# Side-chain swaps in a minibinder against a ferritin-like protein

The target, a ferritin-like domain-containing protein from Nitrospirota: MPELNAVQGLLQGLLIEERQLSSAYTAYLPLLHPPVLREKIRGWVGEGWKHIEALEKEIEKRGAVAGRSAAPAPTDPASDETHDLLDFFFQKEERLYYSYQEALKRTEAEDLRSLLFRHLEEQKGHIAGIQNLYAEFLYY

The starting design, an 82-residue minibinder: MSEEDRRIADEIVEILLERYKKKGLEDASVRYDPELDIFIIITKKDGKERIQPLNREQLKEALEMLKKGGSLKEFARLNRRR

Predicted structure:
Amino acid sequence: MPELNAVQGLLQGLLIEERQLSSAYTAYLPLLHPPVLREKIRGWVGEGWKHIEALEKEIEKRGAVAGRSAAPAPTDPASDETHDLLDFFFQKEERLYYSYQEALKRTEAEDLRSLLFRHLEEQKGHIAGIQNLYAEFLYY
Amino acid sequence: MSEEDRRIADEIVEILLERYKKKGLEDASVRYDPELDIFIIITKKDGKERIQPLNREQLKEALEMLKKGGSLKEFARLNRRR
Repeated sequence: MPELNAVQGLLQGLLIEERQLSSAYTAYLPLLHPPVLREKIRGWVGEGWKHIEALEKEIEKRGAVAGRSAAPAPTDPASDETHDLLDFFFQKEERLYYSYQEALKRTEAEDLRSLLFRHLEEQKGHIAGIQNLYAEFLYY
Repeated sequence: MSEEDRRIADEIVEILLERYKKKGLEDASVRYDPELDIFIIITKKDGKERIQPLNREQLKEALEMLKKGGSLKEFARLNRRR
């Protein structure tokens, strides 16, 4: 079915972005100051792992191999300063939120829509959380 | 976004540019994200872009702080106590 092929593409794209965000947190979370910032974000990393697992299962359930699509080269933050790291995470979270929003618009299956919506709402929560970190720890 | 939101955002940008251009600020703008209903202050200094995302309430508070002669640094410090 044409919808099945299109849904596979959407799920693979979401998986790539989730993995890239997870990798960004893993690489750069230890560089955040003060340590309380790391603790506030660490829960979101755990949620990201659950999103990755769920996307992999949905892709495999539809007869494809998760993660076999070519991925864009990873990006890096402007520096390891906390403000630049937060900008980096925020931009990736925002991008992922919009990718989920787009996938929802193109998905008709009710169970898949429910999964995508739950992920979308959790990403929205991460974005709100980062906004609060700016207010607590940064300026300009 | 509403006309009021645009006016608030434009006024923030005007204040930032007027006050900080001699201190190295090259550009400032505000982007509105309608899906998330947030405002992102974007500044460029020394070739580097930085952002400050705000909800509408925070945007209004930021403008009021700037109008009193305060800075966004001062705004962030005050929010830290909340």

The site was a largely helical face of the target with adjoining loops. At one end, target Glu81 and Asp84 formed salt bridges with the binder's third strand. In the middle, target Phe90 lay against binder Ile38, Ile40, Ile51 and Pro53. Beyond it, a binder loop reached target Tyr97, Tyr98, Lys124 and Ile127, while the binder's third helix and nearby residues met the target's tail, which ends in Tyr139 and Tyr140.

All structures and binding outcomes described here were computed, and none was measured.

## Design 1: valine in place of Ile40, phenylalanine in place of Lys48

The binder was altered by valine in place of Ile40 and phenylalanine in place of Lys48. Its predicted grip loosened greatly, and the starting design remained the running best. Ile40 had packed against target Phe90, and Lys48 had formed a salt bridge with target Asp84. The variant could not be placed reliably on the target. Valine has less reach and phenylalanine has no charge, so either swap may have been responsible.

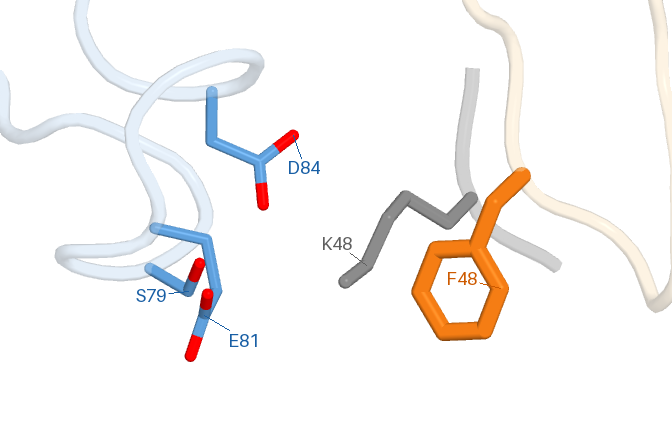
Phenylalanine in place of Lys48 near target Ser79, Glu81 and Asp84, with the old side chain gray, the new one orange and target residues blue, as in all close-ups. In every panel, a dashed line is a polar contact in that particular model; only those that persist from model to model count as bonds in the text.

## Design 2: leucine in place of Ile38, serine in place of Ala76

For predicted binding, leucine in place of Ile38 with serine in place of Ala76 was beneficial, and both were carried forward. On the second strand, Leu38 kept isoleucine's contact with target Phe90 and also reached target Gln131. On the third helix, Ala76 had rested on target Tyr139, whereas serine hydrogen-bonded to the backbone of target Leu138. These gains apparently outweighed the loss of binder Asn79's contact with target Ala135 and binder Arg80's with target Phe137.

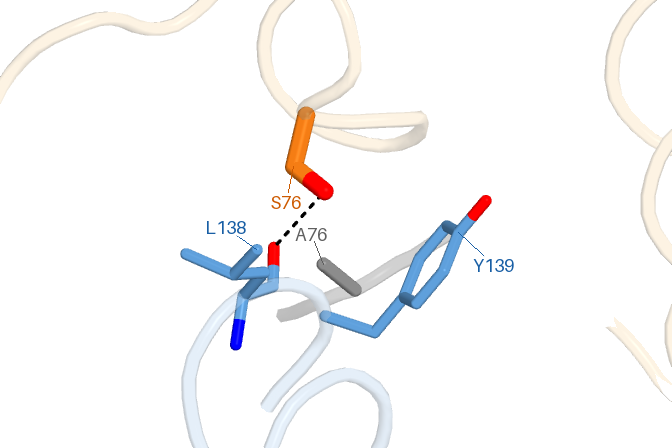
Serine in place of Ala76 near target Leu138 and Tyr139, with the old binder laid onto the new pose.

## Design 3: glutamate in place of Asp33 and of Arg82

The variant with glutamate in place of both Asp33 and Arg82 was predicted to perform on par with the running best, and was not kept. On the first strand, Glu33 touched and hydrogen-bonded to target Tyr98 as aspartate had, and it still set a negative charge near target Glu94. Neither residue at binder position 82 made lasting contact.

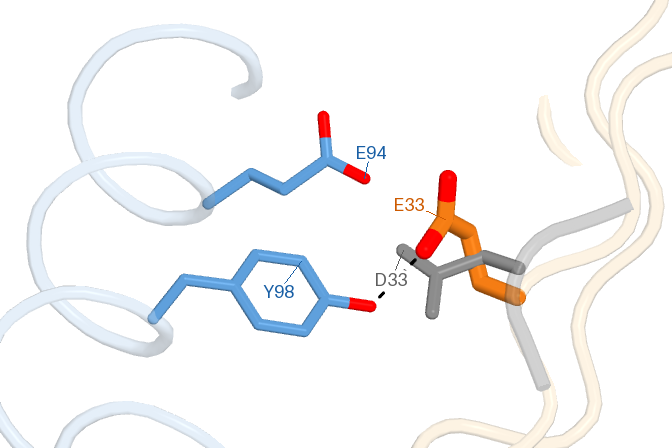
Glutamate in place of Asp33 beside target Glu94 and Tyr98.

## Design 4: asparagine in place of Arg31, tyrosine in place of Leu36

Modeling suggested that asparagine in place of Arg31 with tyrosine in place of Leu36 greatly loosened binding, and both were dropped. Arg31, on the first strand, had formed a salt bridge with target Glu94, which a short, neutral amide cannot do. Leu36, in the loop, had nestled against target Tyr97 and Ile127, where a hydroxyl might be hard to accommodate. No dependable complex emerged to test either explanation.

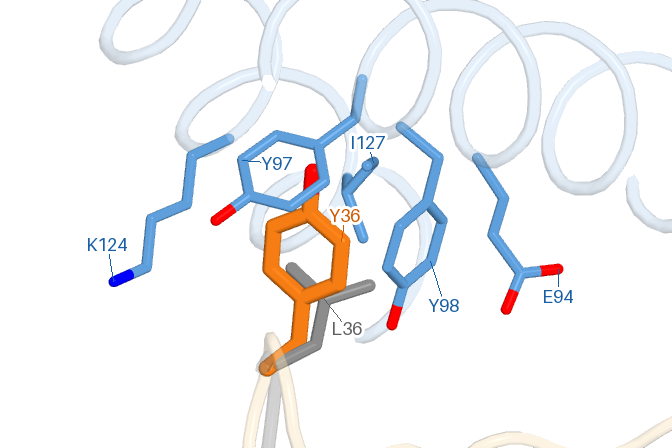
Tyrosine in place of Leu36, laid onto the earlier pose among target Glu94, Tyr97, Tyr98, Lys124 and Ile127.

## Design 5: phenylalanine in place of Leu36, alanine in place of Gln52

The binder received phenylalanine in place of Leu36 and alanine in place of Gln52. Its predicted grip tightened greatly, making this the running best. Phe36 kept leucine's contacts with target Tyr97 and Ile127 and extended to target Lys124, while neighboring binder Glu35 gained packing and a hydrogen bond with Tyr97. On the third strand, Ala52 gave up glutamine's contacts with target Tyr134 and Tyr139. The broad nonpolar ring probably filled its patch better, though the smaller residue at 52 may also have helped.

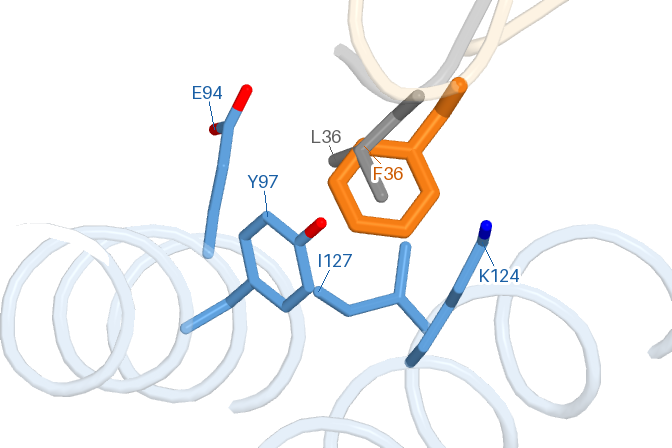
Phenylalanine in place of Leu36 among target Glu94, Tyr97, Lys124 and Ile127.

## Design 6: alanine in place of Arg50, serine in place of Glu74

Alanine in place of Arg50 with serine in place of Glu74 was very harmful to predicted binding, and neither was kept. From the third strand, Arg50 had formed salt bridges with target Glu81 and Asp84 and lain against target His83. Alanine only grazed target Asp87. Binder position 74 merely brushed the target's tail before and after, so losing the positive charge at the acidic patch was the likelier cause.

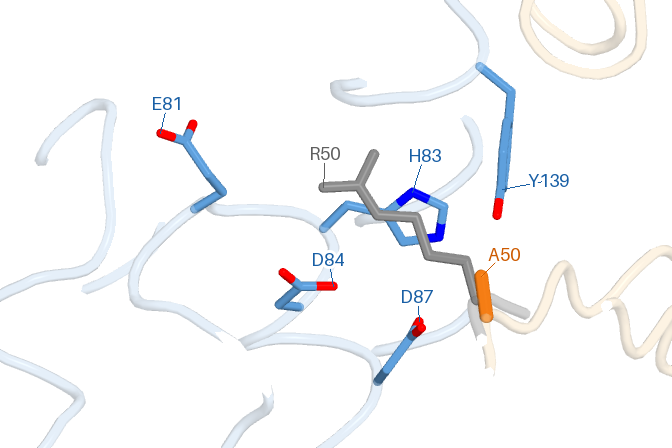
Alanine in place of Arg50 near target Glu81, His83, Asp84 and Asp87.

## Design 7: lysine in place of Glu35, tyrosine in place of Phe36

The variant with lysine in place of Glu35 and tyrosine in place of Phe36 performed far worse than the running best in the prediction, and was discarded. Its placement on the target was uncertain. Glu35 had hydrogen-bonded to target Tyr97 and Gln101, and Phe36 had lain against target Tyr97, Lys124 and Ile127. Tyrosine at 36 had again accompanied a large loss, hinting that its hydroxyl was unwelcome, but the charge reversal at 35 could also have been responsible.

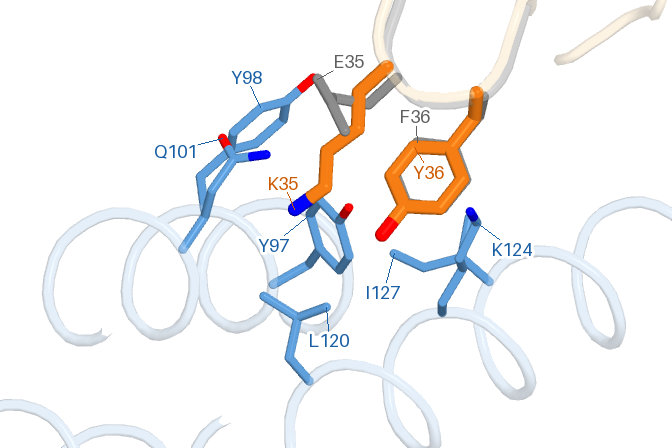
Lysine in place of Glu35 and tyrosine in place of Phe36, laid onto the earlier pose near target Tyr97, Gln101, Lys124 and Ile127.

## Design 8: threonine in place of Gln58, valine in place of Leu72

The modeled complex suggested that threonine in place of Gln58 with valine in place of Leu72 bound much more loosely, and the running best stood. Gln58, on the second helix, had hydrogen-bonded to target Gln131. Threonine, perhaps too short, made no lasting contact. In a loop, Val72 still leaned on target Tyr140 as leucine had, leaving the hydrogen bond as the more visible loss.

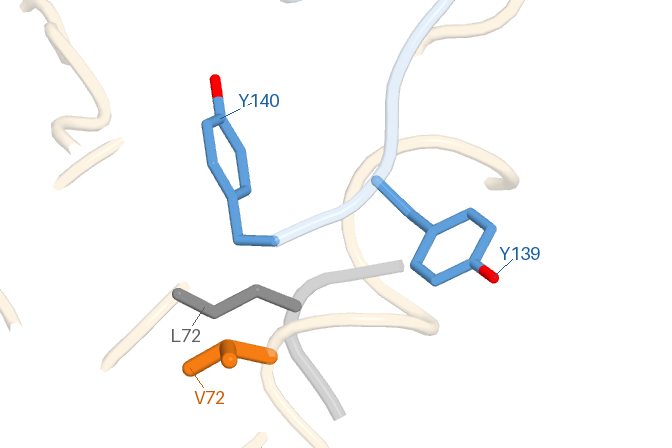
Valine in place of Leu72 beside target Tyr139 and Tyr140.

## Design 9: tryptophan in place of Leu54, isoleucine in place of Lys73

The binder was altered by tryptophan in place of Leu54 and isoleucine in place of Lys73. Its predicted grip loosened, and both were dropped. On the third strand, Trp54 only skimmed target Gln131, as leucine had. On the third helix, Lys73 had packed against target Tyr139 and shared a backbone hydrogen bond with it, whereas isoleucine hardly reached it. Branching close to the backbone may have disturbed that fit.

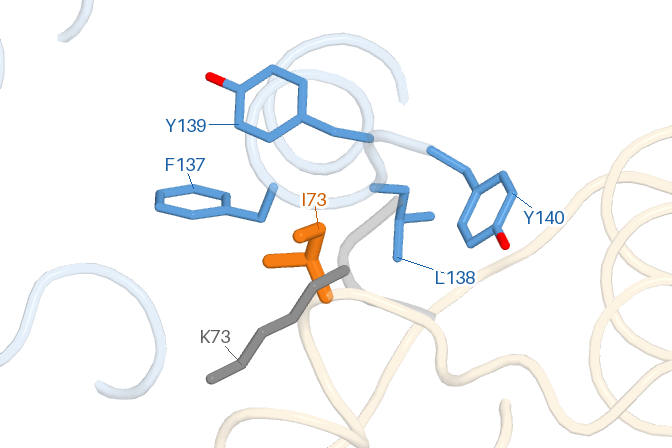
Isoleucine in place of Lys73 beside target Phe137, Leu138, Tyr139 and Tyr140.

## Design 10: glutamine in place of Leu54, lysine in place of Arg80

For predicted binding, glutamine in place of Leu54 with lysine in place of Arg80 was harmful, and neither was retained. Both old residues had been marginal to the interface. Gln54 now touched and hydrogen-bonded to target Tyr139, while Lys80 packed against target Glu136 and bonded to its backbone. These added contacts did not explain the decline.

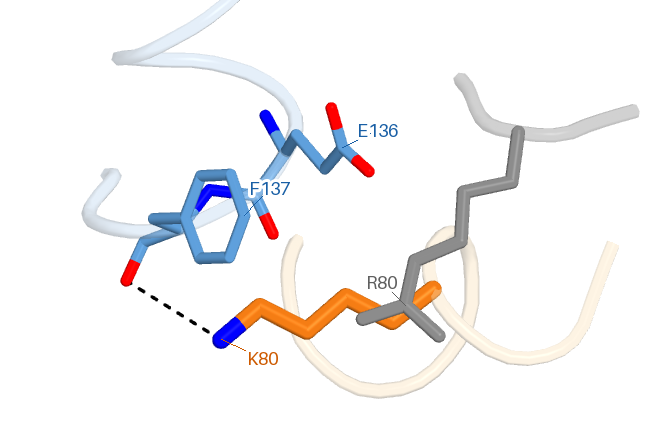
Lysine in place of Arg80 near target Glu136 and Phe137, with the old binder laid onto the new pose.

## Design 11: glutamine in place of Arg50, proline in place of Leu54

The variant with glutamine in place of Arg50 and proline in place of Leu54 was predicted to perform far worse than the running best, and was set aside. No trustworthy pose was found. Neutral glutamine could not reproduce arginine's salt bridges with target Glu81 and Asp84. Leu54 had contributed little contact, but proline, lacking a backbone NH, may have distorted its strand.

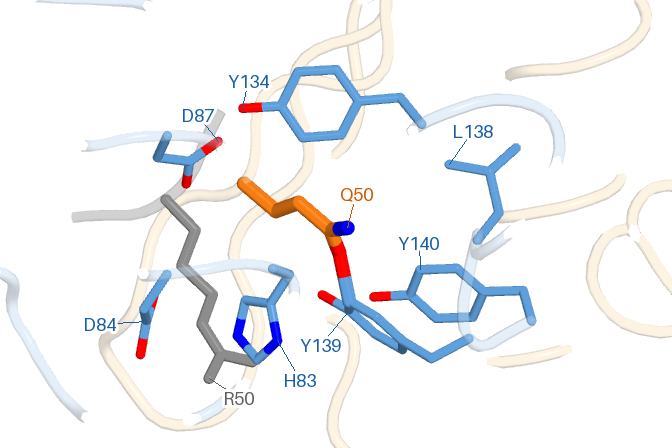
Glutamine in place of Arg50, with target His83, Asp84, Asp87 and Tyr134.

## Design 12: leucine in place of Ile51, methionine in place of Pro53

The model suggested that leucine in place of Ile51 with methionine in place of Pro53 greatly loosened binding, so neither was kept. Leu51 preserved backbone hydrogen bonds to target His83 and Asp87, still packed on Asp87 and Phe90, and added target Gln91. Met53 still touched target Phe90 and Tyr134 but lost proline's backbone hydrogen bond to target Gln131. Binder Lys48's salt bridge and binder Gln58's hydrogen bond also vanished. Proline's rigid ring may have been holding this strand in position.

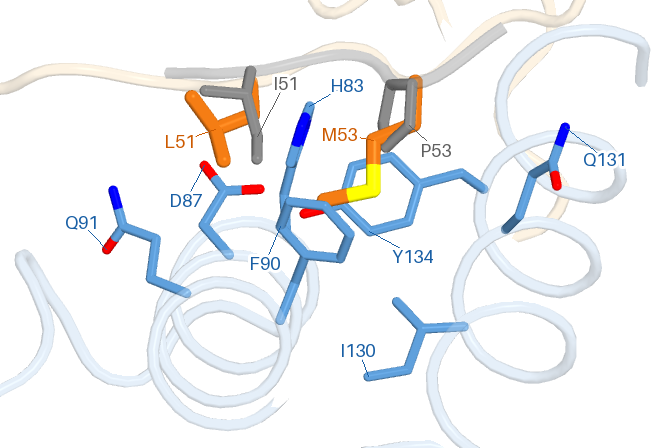
Leucine in place of Ile51 and methionine in place of Pro53 near target His83, Asp87, Phe90, Gln131 and Tyr134.

## Design 13: glutamate in place of Gln58 and of Leu72

The binder received glutamate in place of both Gln58 and Leu72. Its predicted grip loosened sharply, and the design was discarded. The complex was too uncertain to show new contacts. Glutamate lacks the hydrogen-bond donor that Gln58 could offer target Gln131, and at 72 it put a charge where leucine had met the ring of target Tyr140. Either could have been costly.

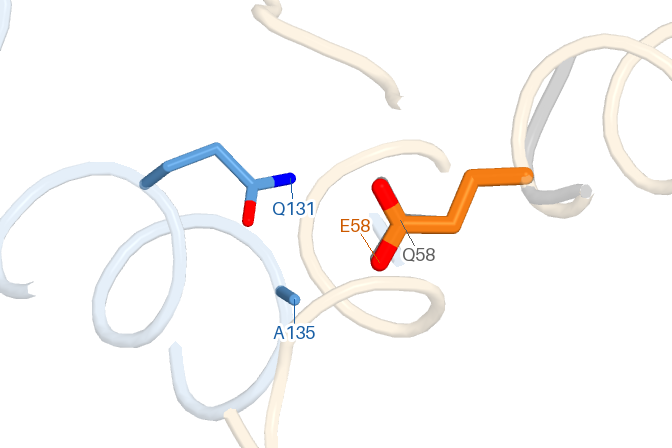
Glutamate in place of Gln58, laid onto the earlier pose near target Gln131 and Ala135.

## Design 14: alanine in place of Arg50, valine in place of Leu54

Alanine in place of Arg50 with valine in place of Leu54 was very harmful to modeled binding, and the running best was unchanged. The variant had no convincing position on the target. Leu54 had only brushed target Gln131, and valine is a fairly conservative replacement. Arginine's salt bridges with target Glu81 and Asp84 again looked like the important loss.

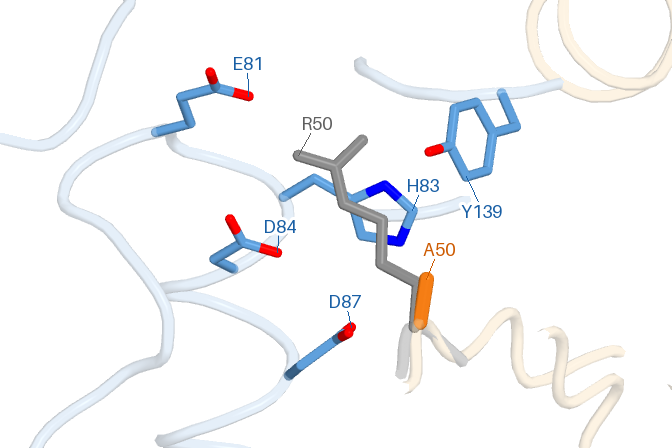
Alanine in place of Arg50, laid onto the earlier pose near target Glu81, His83, Asp84 and Asp87.

## Design 15: threonine in place of Glu35, histidine in place of Arg77

The variant with threonine in place of Glu35 and histidine in place of Arg77 performed on par with the running best in the prediction, and was not adopted. Thr35 stayed against target Tyr97 and exchanged glutamate's hydrogen bonds to Tyr97 and Gln101 for one to target Tyr98. Binder Arg77 had scarcely reached target Tyr140, and histidine made no lasting contact. A negative charge at 35 therefore seemed dispensable.

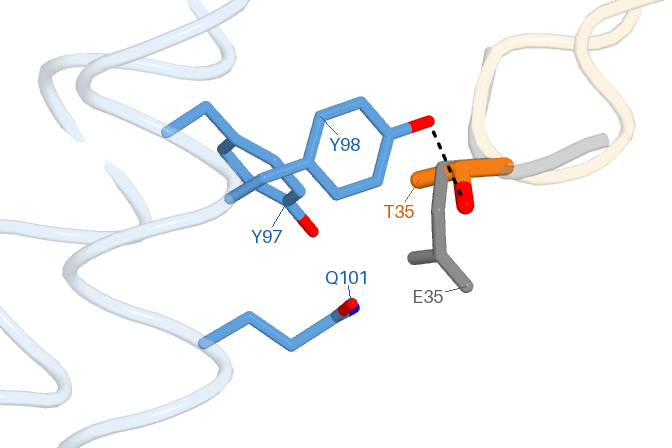
Threonine in place of Glu35 beside target Tyr97, Tyr98 and Gln101.

## Design 16: alanine in place of Asp33, asparagine in place of Gln58

The modeled complex suggested that alanine in place of Asp33 with asparagine in place of Gln58 tightened binding, and this became the running best. Ala33 gave up a hydrogen bond to target Tyr98 but removed the like charge beside target Glu94. Binder Phe36 now also packed against both those residues, and binder Glu35 traded its hydrogen bonds to target Tyr97 and Gln101 for a backbone bond to target Lys124.

Asn58 kept the hydrogen bond to target Gln131, added one to target Tyr140 and rested on target Tyr139. Relief of repulsion and a better-placed amide were both plausible contributors.

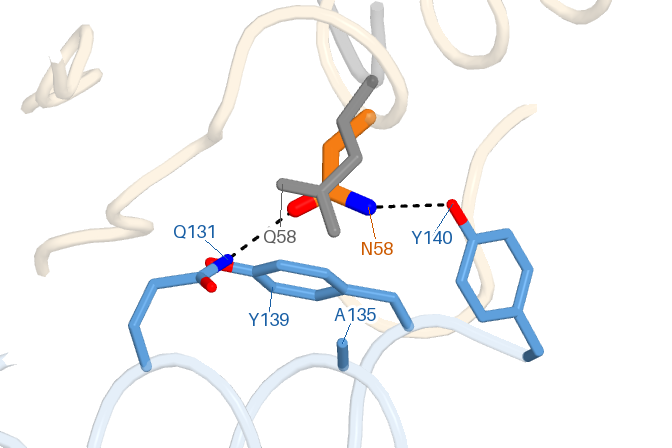
Asparagine in place of Gln58 near target Gln131, Ala135, Tyr139 and Tyr140.

## Design 17: leucine in place of Ala52, alanine in place of Leu59

The binder was altered by leucine in place of Ala52 and alanine in place of Leu59. Its predicted grip loosened, and both were dropped. Ala52 had by now settled against target Tyr139, whereas leucine met target Tyr140. Binder Pro53 and Asn58 lost their hydrogen bonds to target Gln131, and Asn58 left Tyr139. The larger side chain may have displaced the tail. Position 59, on the second helix, made no lasting target contact, though shrinking it could have affected the binder's fold.

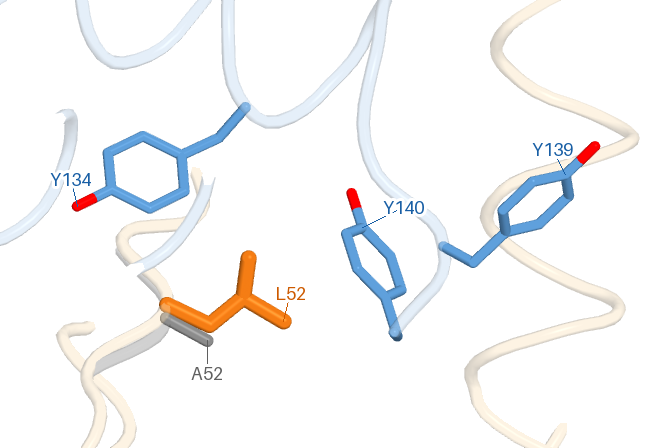
Leucine in place of Ala52 near target Tyr134, Tyr139 and Tyr140.

## Design 18: asparagine in place of Arg50, phenylalanine in place of Leu54

For predicted binding, asparagine in place of Arg50 with phenylalanine in place of Leu54 was harmful, and neither was carried forward. Asn50 stayed against target His83 and hydrogen-bonded to target Asp84 and Asp87, perhaps partly compensating for the lost salt bridges. Phe54 packed against target Tyr139, as leucine did in the running best, but binder Asn58 and Glu61 lost their hydrogen bonds to target Tyr140.

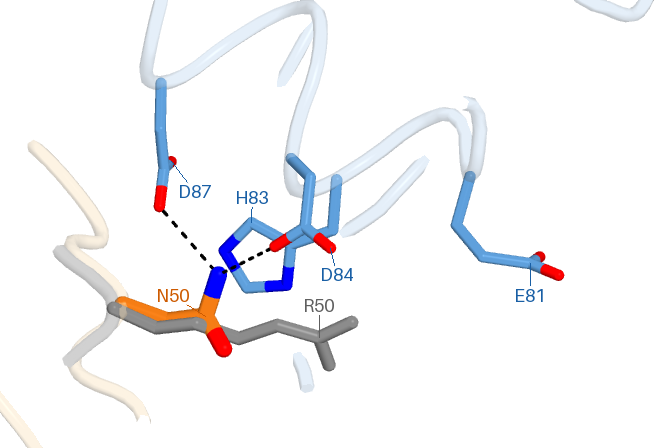
Asparagine in place of Arg50 among target Glu81, His83, Asp84 and Asp87.

## Design 19: leucine in place of Ile51, methionine in place of Leu54

The variant with leucine in place of Ile51 and methionine in place of Leu54 was predicted to perform on par with the running best, which stayed in place. Leu51 kept the backbone hydrogen bonds to target His83 and Asp87 while trading contact with target Phe90 for Gln91. Met54 took over leucine's contact with target Tyr139. Since leucine at 51 was tolerated here, replacing Pro53 was the likelier cause of design 12's loss.

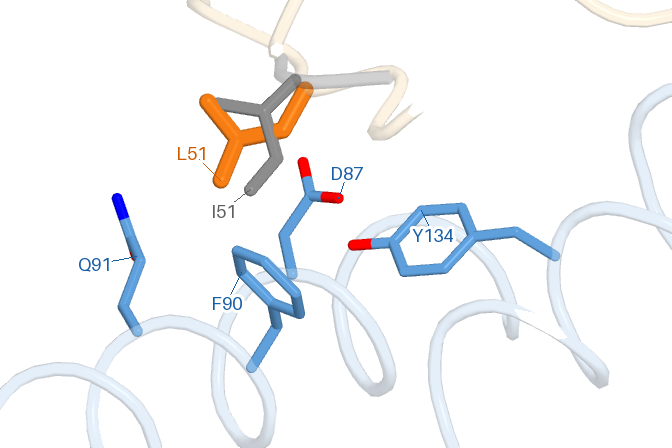
Leucine in place of Ile51 near target Asp87, Phe90, Gln91 and Tyr134.

## The overall best

Design 16 was the best overall, with a confidently modeled interface and predicted binding far better than at the start. It carried Ala33, Phe36, Leu38, Ala52, Asn58 and Ser76.

Its sequence: MSEEDRRIADEIVEILLERYKKKGLEDASVRYAPEFDLFIIITKKDGKERIAPLNRENLKEALEMLKKGGSLKEFSRLNRRR

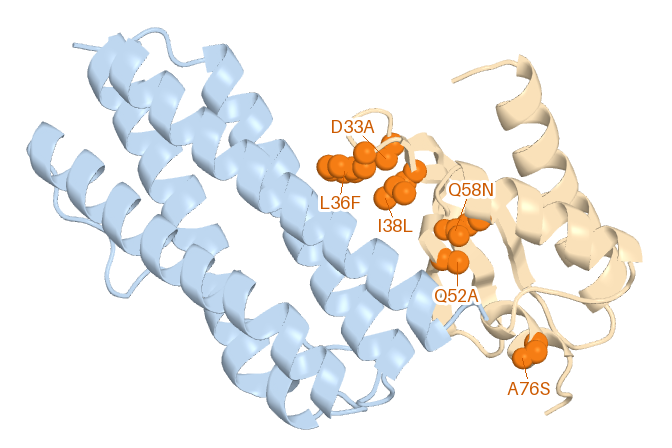
The whole final complex, with the target pale blue, the binder pale orange and the side chains that differ from the start as orange spheres.

## What this target wants from a binder

Because the swaps came in pairs, preferences at single positions are inferences. At the target's acidic patch, Glu81 and Asp84, the predictions favored positive partners, with binder Arg50 best supported and Lys48 alongside it. Near target Glu94 they favored binder Arg31 and a small, uncharged residue at 33.

Around target Phe90 they favored nonpolar side chains: binder Leu38, Ile40, Pro53, and isoleucine or leucine at 51, whose backbone bonded to target His83 and Asp87. Against target Tyr97, Lys124 and Ile127 they favored phenylalanine at binder position 36. Around target Gln131 and the tail, they favored a small residue at binder position 52, a neutral amide at 58, and Leu72, Lys73 and Ser76.

The predictions argued against replacing binder Arg50 or Pro53, and against tyrosine at 36, extra bulk at 52, large rings or proline at 54, and glutamate at 58 and 72 together.